Biochemist: What is the target?

Structural biologist: It is a putative bacterial DNA-binding protein of the Rrf2 family, or possibly one domain of it. The binder is a nanobody.

Biochemist: These are the sequences, each numbered sequentially, without antibody numbering.

Target: MRLEITQRADLAVRALVVLHRAPTRLKSVDLAAALGTTAGFVPQVMGPLVREGWVRSVPGPTGGYEPVRDIDALNVLDVVEAVDGPTDSGRCVVADRPCAATEPCALHVAWGRARRELVTSLKTMSVGALAVTT

Starting nanobody: QVQLQESGGGLVQAGGSLRLSCAASGSTSSIGFMGWYRQAPGKEREFVAGILVGDLPLYADSVKGRFTISRDNDTVYLQMNSLKPEDTAVYYCAAAGRGSSARGGRFDYWGQGTQVTVSS

A model of the two together, with the target as the first chain:
């Protein structure tokens, strides 16, 4: 069992911190260097952020990525869910089936409690707060 | 609070070189970005080069390949090579805190500026 954010979600959160600090739009190569990844992977990280309207992708030789608006208030949960989908899939963790109220899996209560704590923690952490401490 | 002190400006002929320095003092551990902007007479202040925390250098397209930014502790250097008359401007050191946005040239701290004049 793993309790971790995916690489894409981690990089997406870190990309928002980098864009928050940067004075100019950043090309894929600059973001890749900042994130410790490849320029070819950057579009996969940034795609969900562009789709949500948090980041703009500007084409051409003077182009790159930039925040569409002030992103310091974005919380980490929203970013993770934009990249990986909702943290509550509605499926049982053990049986890999829809978690019906009348037939919950053996871990239903315990897993639900852990997920709620994770969700609460990620909702209270913003891009701006991360920028202060990282 | 952070104070920024520039030095190294002057007069140079086209094709020449200058090295600008910006020394930061005060609460320097809170800095997330340090860099250089320039303003020519009658023009808007424009980004030249900077360093994000983690030592990632960034350059404006107009200076890429000619200018090199570097950092030694709390001092940032701008090595300017192959200077052109259009590089003539007042060069300002700027810094933003780790949590601050530097978008649009809005920085928490600015130096007083140093004149760079490139004669043809």

Where is the site?

Structural biologist: It centres on target H20 and R21, in a helix, and the following loop, A22 to L26. The nanobody's CDR1, CDR2 and framework F47 lie against this stretch, and CDR3 also reaches target P67, V132 and T134. All structures and binding effects here are computed from a predicted interface, not measured. Each design is compared with the baseline, the best so far.

Biochemist: Is the interaction likely to be reinforced by S101L, in CDR3?

Structural biologist: No, it is likely undermined. The serine donates a hydrogen bond to the backbone of target H20, whereas the leucine design has no reliable pose. A larger side chain may crowd the loop where it approaches the target.

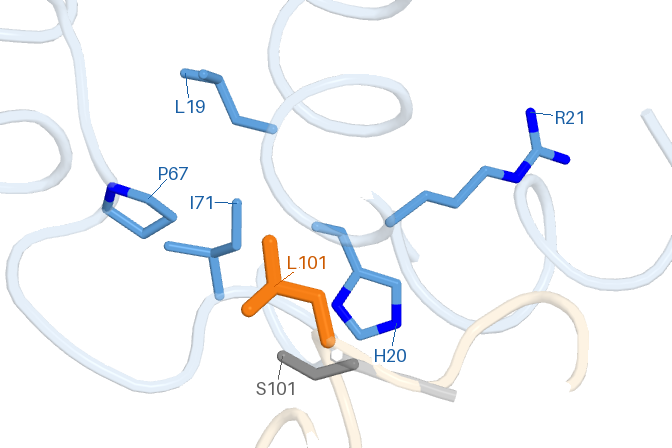
S101L laid onto the earlier pose near target L19, H20, R21 and P67, with the old side chain gray, the new one orange and target residues blue. Here and below, any dashes link polar atoms that lie close in one sampled model; the text goes by what most predictions agree on, which may be fewer bonds.

Biochemist: Might G104F, also in CDR3, be expected to bind more poorly?

Structural biologist: No, it should bind better. The glycine only grazes target P23, while the phenylalanine rests against P67, R69 and D70. An aromatic ring suits proline and the long stem of arginine, so it probably buries surface that glycine leaves unused. G104F joins the baseline.

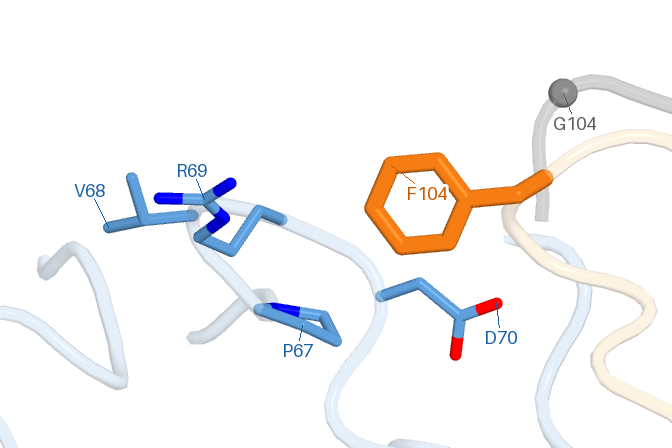
G104F beside target P67, V68, R69 and D70, with the old binder laid onto the new pose.

Biochemist: What happens to affinity when L52W and L56V are introduced together in CDR2?

Structural biologist: Predicted affinity falls sharply. In the baseline, L52 lies against target R21 and A22, and L56 skims D30, A33 and A34. With both edits, the binder cannot be placed with confidence. Tryptophan may be too big for that spot, but I can't separate its effect from the valine's.

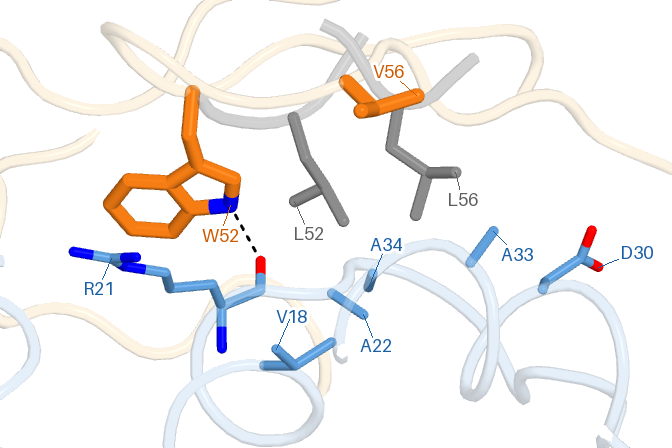
L52W and L56V near target R21, A22, D30, A33 and A34.

Biochemist: Is binding preserved with G99F, in CDR3?

Structural biologist: No, it is predicted to be much reduced. G99 hydrogen-bonds through its backbone to target H20, and with phenylalanine no dependable pose emerges. Glycine permits close approaches and unusual backbone angles, either of which the loop may need here.

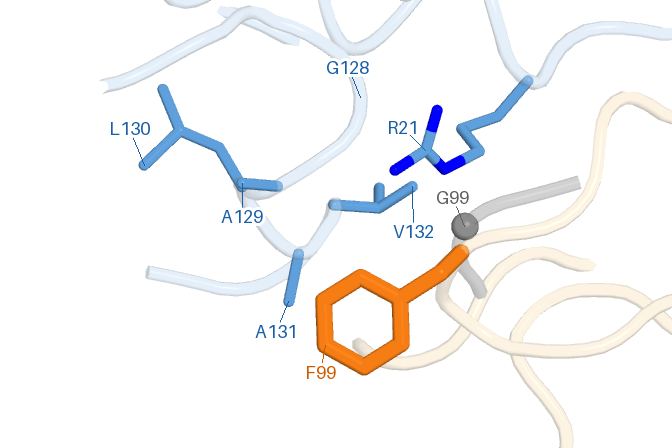
G99F near target R21, A131 and V132.

Biochemist: Is G99L likely to strengthen the interaction?

Structural biologist: No, it is likely to weaken it greatly. Again, a pose with the glycine's bond to target H20 gives way to an uncertain one. Leucine is smaller and more flexible than phenylalanine, so the trouble seems to go beyond aromatic rings.

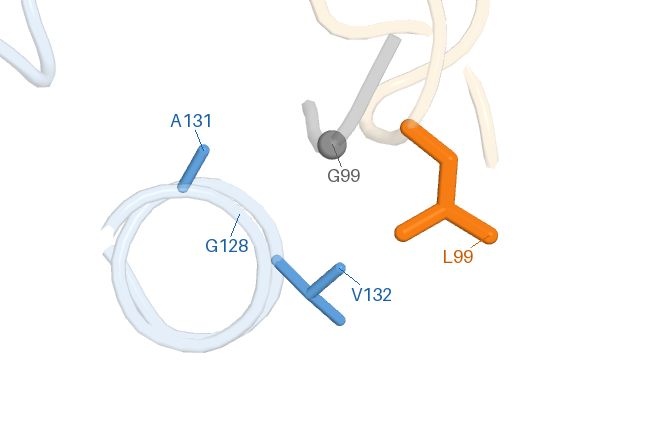
G99L near target G128, A131 and V132.

Biochemist: Might the combination of S101V and F104I be expected to bind more poorly?

Structural biologist: Yes, far poorer binding is expected. The edits replace both the serine that bonds to target H20 and the ring covering P67, R69 and D70, and the pose becomes unclear. Valine and isoleucine branch close to the backbone, which could restrict the loop, but either edit might be responsible.

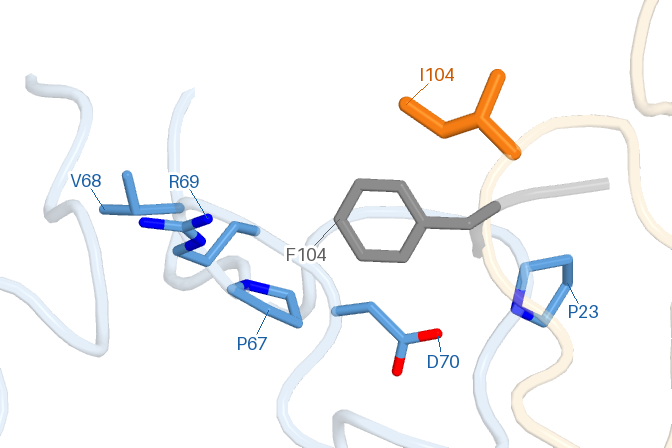
F104I laid onto the earlier pose near target P23, P67, R69 and D70.

Biochemist: What does F104E do to affinity?

Structural biologist: Modelled affinity falls. Glutamate gives up the ring's contacts with target P67, R69 and D70 and merely brushes P23. It forms no salt bridge with R69, and the acidic D70 may discourage it. Binder R98 picks up a contact with target V132, evidently not enough to compensate.

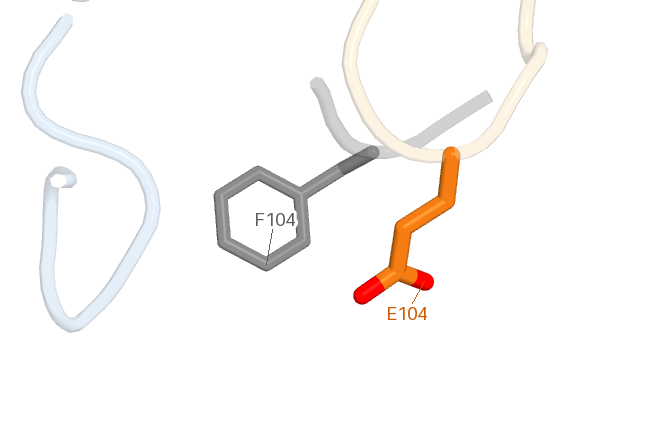
F104E, with the old binder laid onto the new pose and no target residue close enough to be drawn.

Biochemist: Does the S101H design preserve binding?

Structural biologist: No, predicted binding is reduced. Histidine could in principle donate a hydrogen bond to the backbone of target H20, as serine does, yet its design has no trustworthy pose. Polar histidine and nonpolar leucine both do worse here, which points to size as the likely problem.

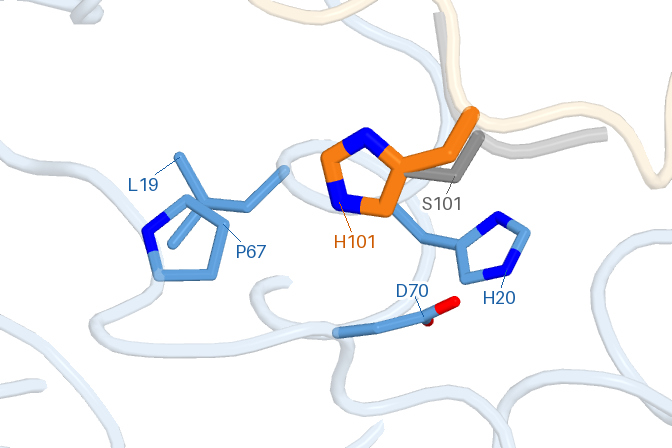
S101H near target L19, H20, P67 and D70.

Biochemist: Is the interaction likely to be reinforced by F107W, further along CDR3?

Structural biologist: No, it is likely undermined. The phenylalanine hardly reaches target P23, while tryptophan packs against it, and binder L58 comes to touch P23 too. These contacts don't explain the loss, but they show that more packing need not give a better prediction.

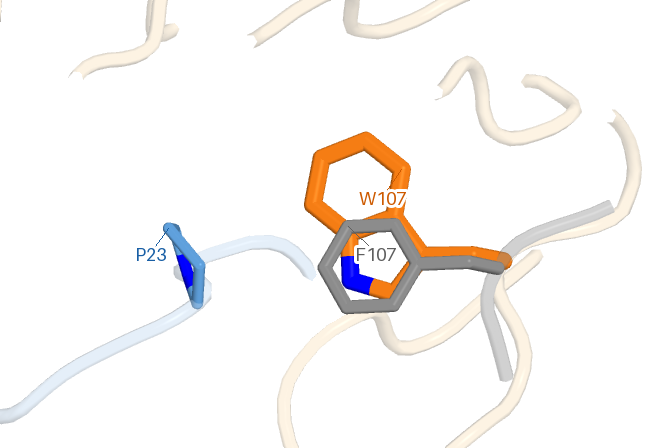
F107W beside target P23.

Biochemist: Should we expect poorer binding from R98D, in CDR3?

Structural biologist: Yes, much poorer binding is expected. Binder R98 sits near target R21, a like charge, so an acid might look attractive. But R98 also makes a backbone hydrogen bond to R21 and bonds to the backbone of T134. With aspartate, the pose is unresolved. I infer that arginine's reach and hydrogen bonding outweigh any repulsion.

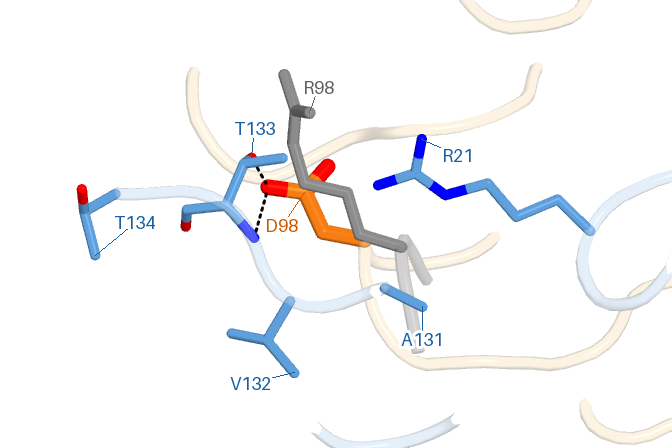
R98D near target R21, V132 and T134.

Biochemist: What happens to affinity with S101G?

Structural biologist: Predicted affinity rises. The serine's hydrogen bond goes, and glycine only lightly touches target H20. However, neighbouring binder A102 now forms a backbone-to-backbone hydrogen bond with H20, and L56 settles against target D30. Removing the side chain probably lets the loop fit more closely, consistent with the larger residues faring worse. The baseline now carries S101G and G104F.

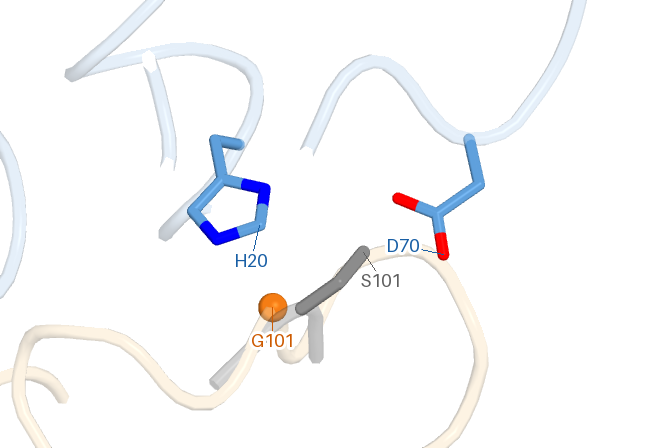
S101G near target H20 and D70.

Biochemist: Is binding preserved when G99Q is paired with R103W in CDR3?

Structural biologist: No, the prediction is reduced binding. Q99 retains the backbone bond to target H20 and adds contact with V132. Binder R103 has a backbone bond with target A22, lies against T24 and P67, and forms a salt bridge with E66. Tryptophan keeps that backbone bond and trades the salt bridge for broader packing over P23, T24, R25, E66 and P67.

Elsewhere, binder L56 shifts from target D30 to A34 and F107 meets P23, while R98 loses its bond to R21 and F104 leaves D70. This design alone cannot tell us which edit does the harm.

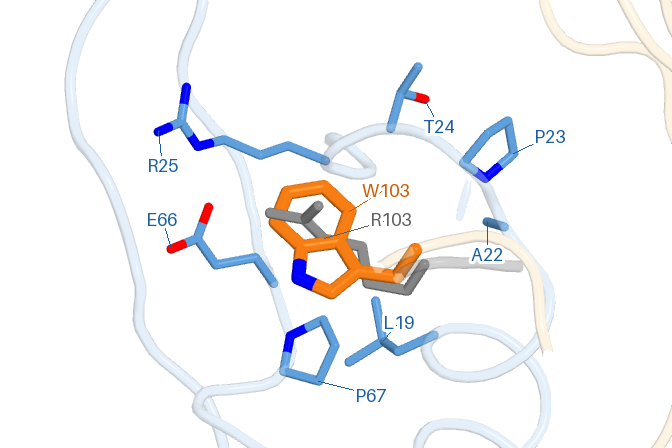
R103W near target A22, P23, T24, R25, E66 and P67.

Biochemist: Is L58V, in CDR2, likely to reinforce the interaction?

Structural biologist: No, it likely weakens it. Leucine packs against target L26 and D30, whereas valine scarcely reaches L26. Both are hydrophobic, so the missing length is the probable cause.

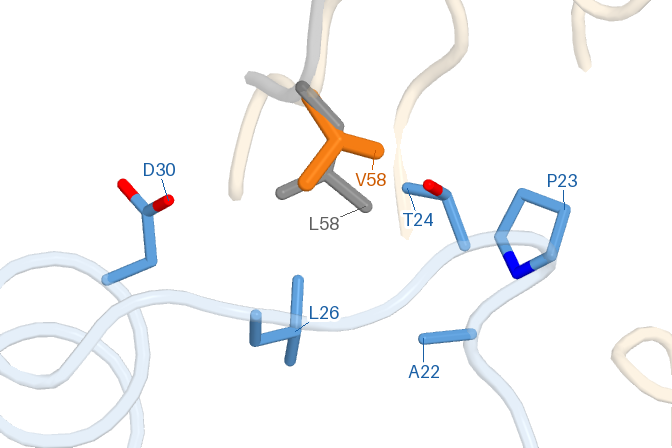
L58V near target T24, L26 and D30.

Biochemist: Might G99Q alone be expected to bind more poorly?

Structural biologist: Yes, far poorer binding is expected. Glutamine again keeps the bond to target H20 and touches V132, as R98 now does, and L56 again moves from D30 to A34. But binder R98 and R103 lose their backbone bonds to target R21 and A22. A side chain at 99 seems to disturb the surrounding loop. The loss is milder when R103W accompanies it, suggesting that tryptophan helps in that setting.

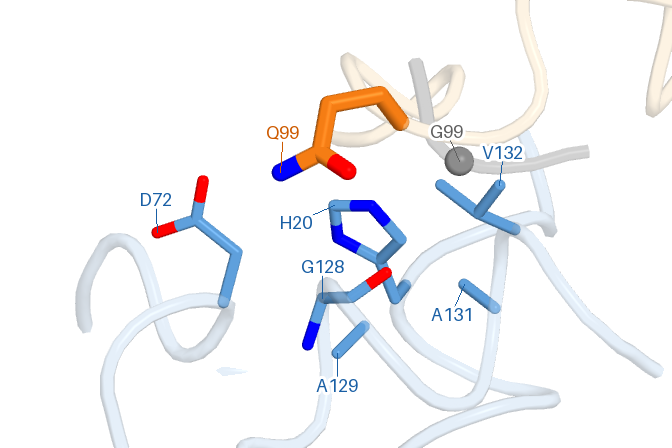
G99Q near target H20, A131 and V132.

Biochemist: What happens to affinity when F33L is introduced in CDR1?

Structural biologist: Computed affinity drops steeply. F33 lies against target P23, and leucine leaves the binder without a convincing pose. Proline stacks well on aromatic faces, so hydrophobicity alone may not suffice here.

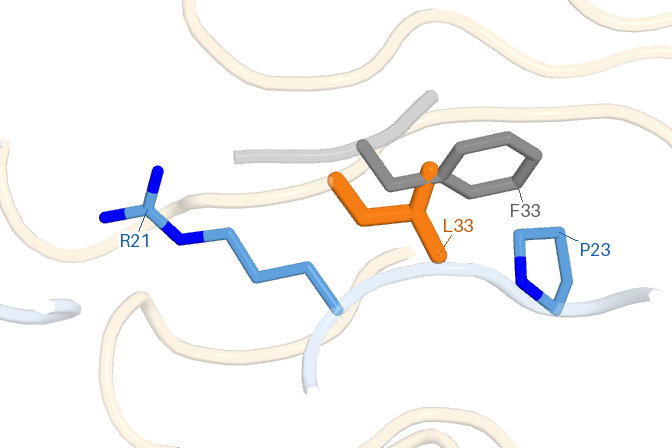
F33L near target R21 and P23.

Biochemist: Is binding preserved with R103W and F107V together?

Structural biologist: It is predicted to be preserved and improved. W103 gives up arginine's salt bridge with target E66 but spreads across P23, T24, R25, E66 and P67. It keeps the backbone bond with A22, adds one with H20, and hydrogen-bonds to the backbone of P67. V107 has no consistent target contact, where phenylalanine just grazed P23. Binder L58 exchanges target D30 for A22 and T24, and framework D61 meets target T62.

The indole's broad face and hydrogen-bond donor plausibly suit this patch, and valine may make room, but neither edit appears alone, so the credit is shared. Both enter the baseline.

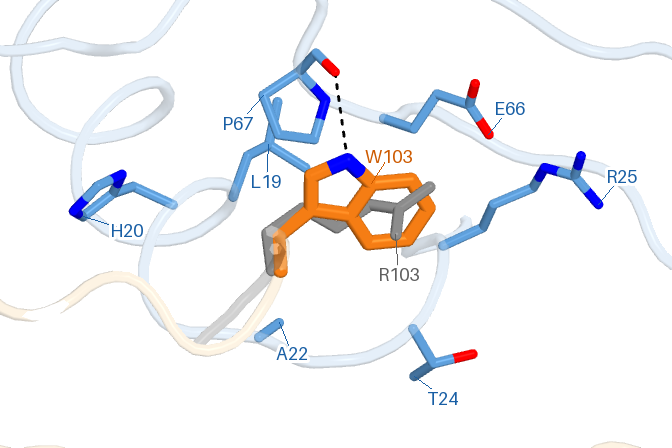
R103W near target H20, A22, T24, R25, E66 and P67.

Biochemist: Which design is best overall?

Structural biologist: That one, with S101G, R103W, G104F and F107V. It is predicted to bind far better than the start, although confidence in its interface is only moderate.

Final nanobody: QVQLQESGGGLVQAGGSLRLSCAASGSTSSIGFMGWYRQAPGKEREFVAGILVGDLPLYADSVKGRFTISRDNDTVYLQMNSLKPEDTAVYYCAAAGRGSGAWFGRVDYWGQGTQVTVSS

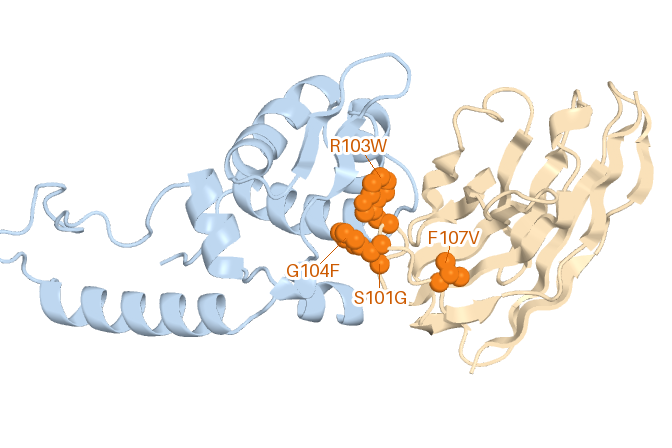
The whole final complex, with the target pale blue, the binder pale orange and the side chains that differ from the start as orange spheres.

Biochemist: So what does this target want from a binder?

Structural biologist: The predictions favor a CDR3 that lays its backbone along target H20 to A22, with glycine at binder 99 and 101. They favor arginine at 98, reaching V132 and T134 despite the nearby R21. Aromatic side chains suit the proline surfaces: F33 on target P23, F104 over P67, R69 and D70, and W103, in company with V107, spanning P23 to R25, E66 and P67. Binder 58 prefers leucine's reach toward target L26. Binder F47 on P23 and T24, L52 and V53 on R21, and R106's salt bridge with D70 also contribute contacts, though none is examined by an edit of its own.

The predictions disfavor added bulk at binder 99 and 101, acids at 98 and 104, leucine at 33, valine at 58, tryptophan at 107, and the pairing of L52W with L56V. Extra contacts appear to be a poor trade when they cost the backbone hydrogen bonds holding CDR3 against the target.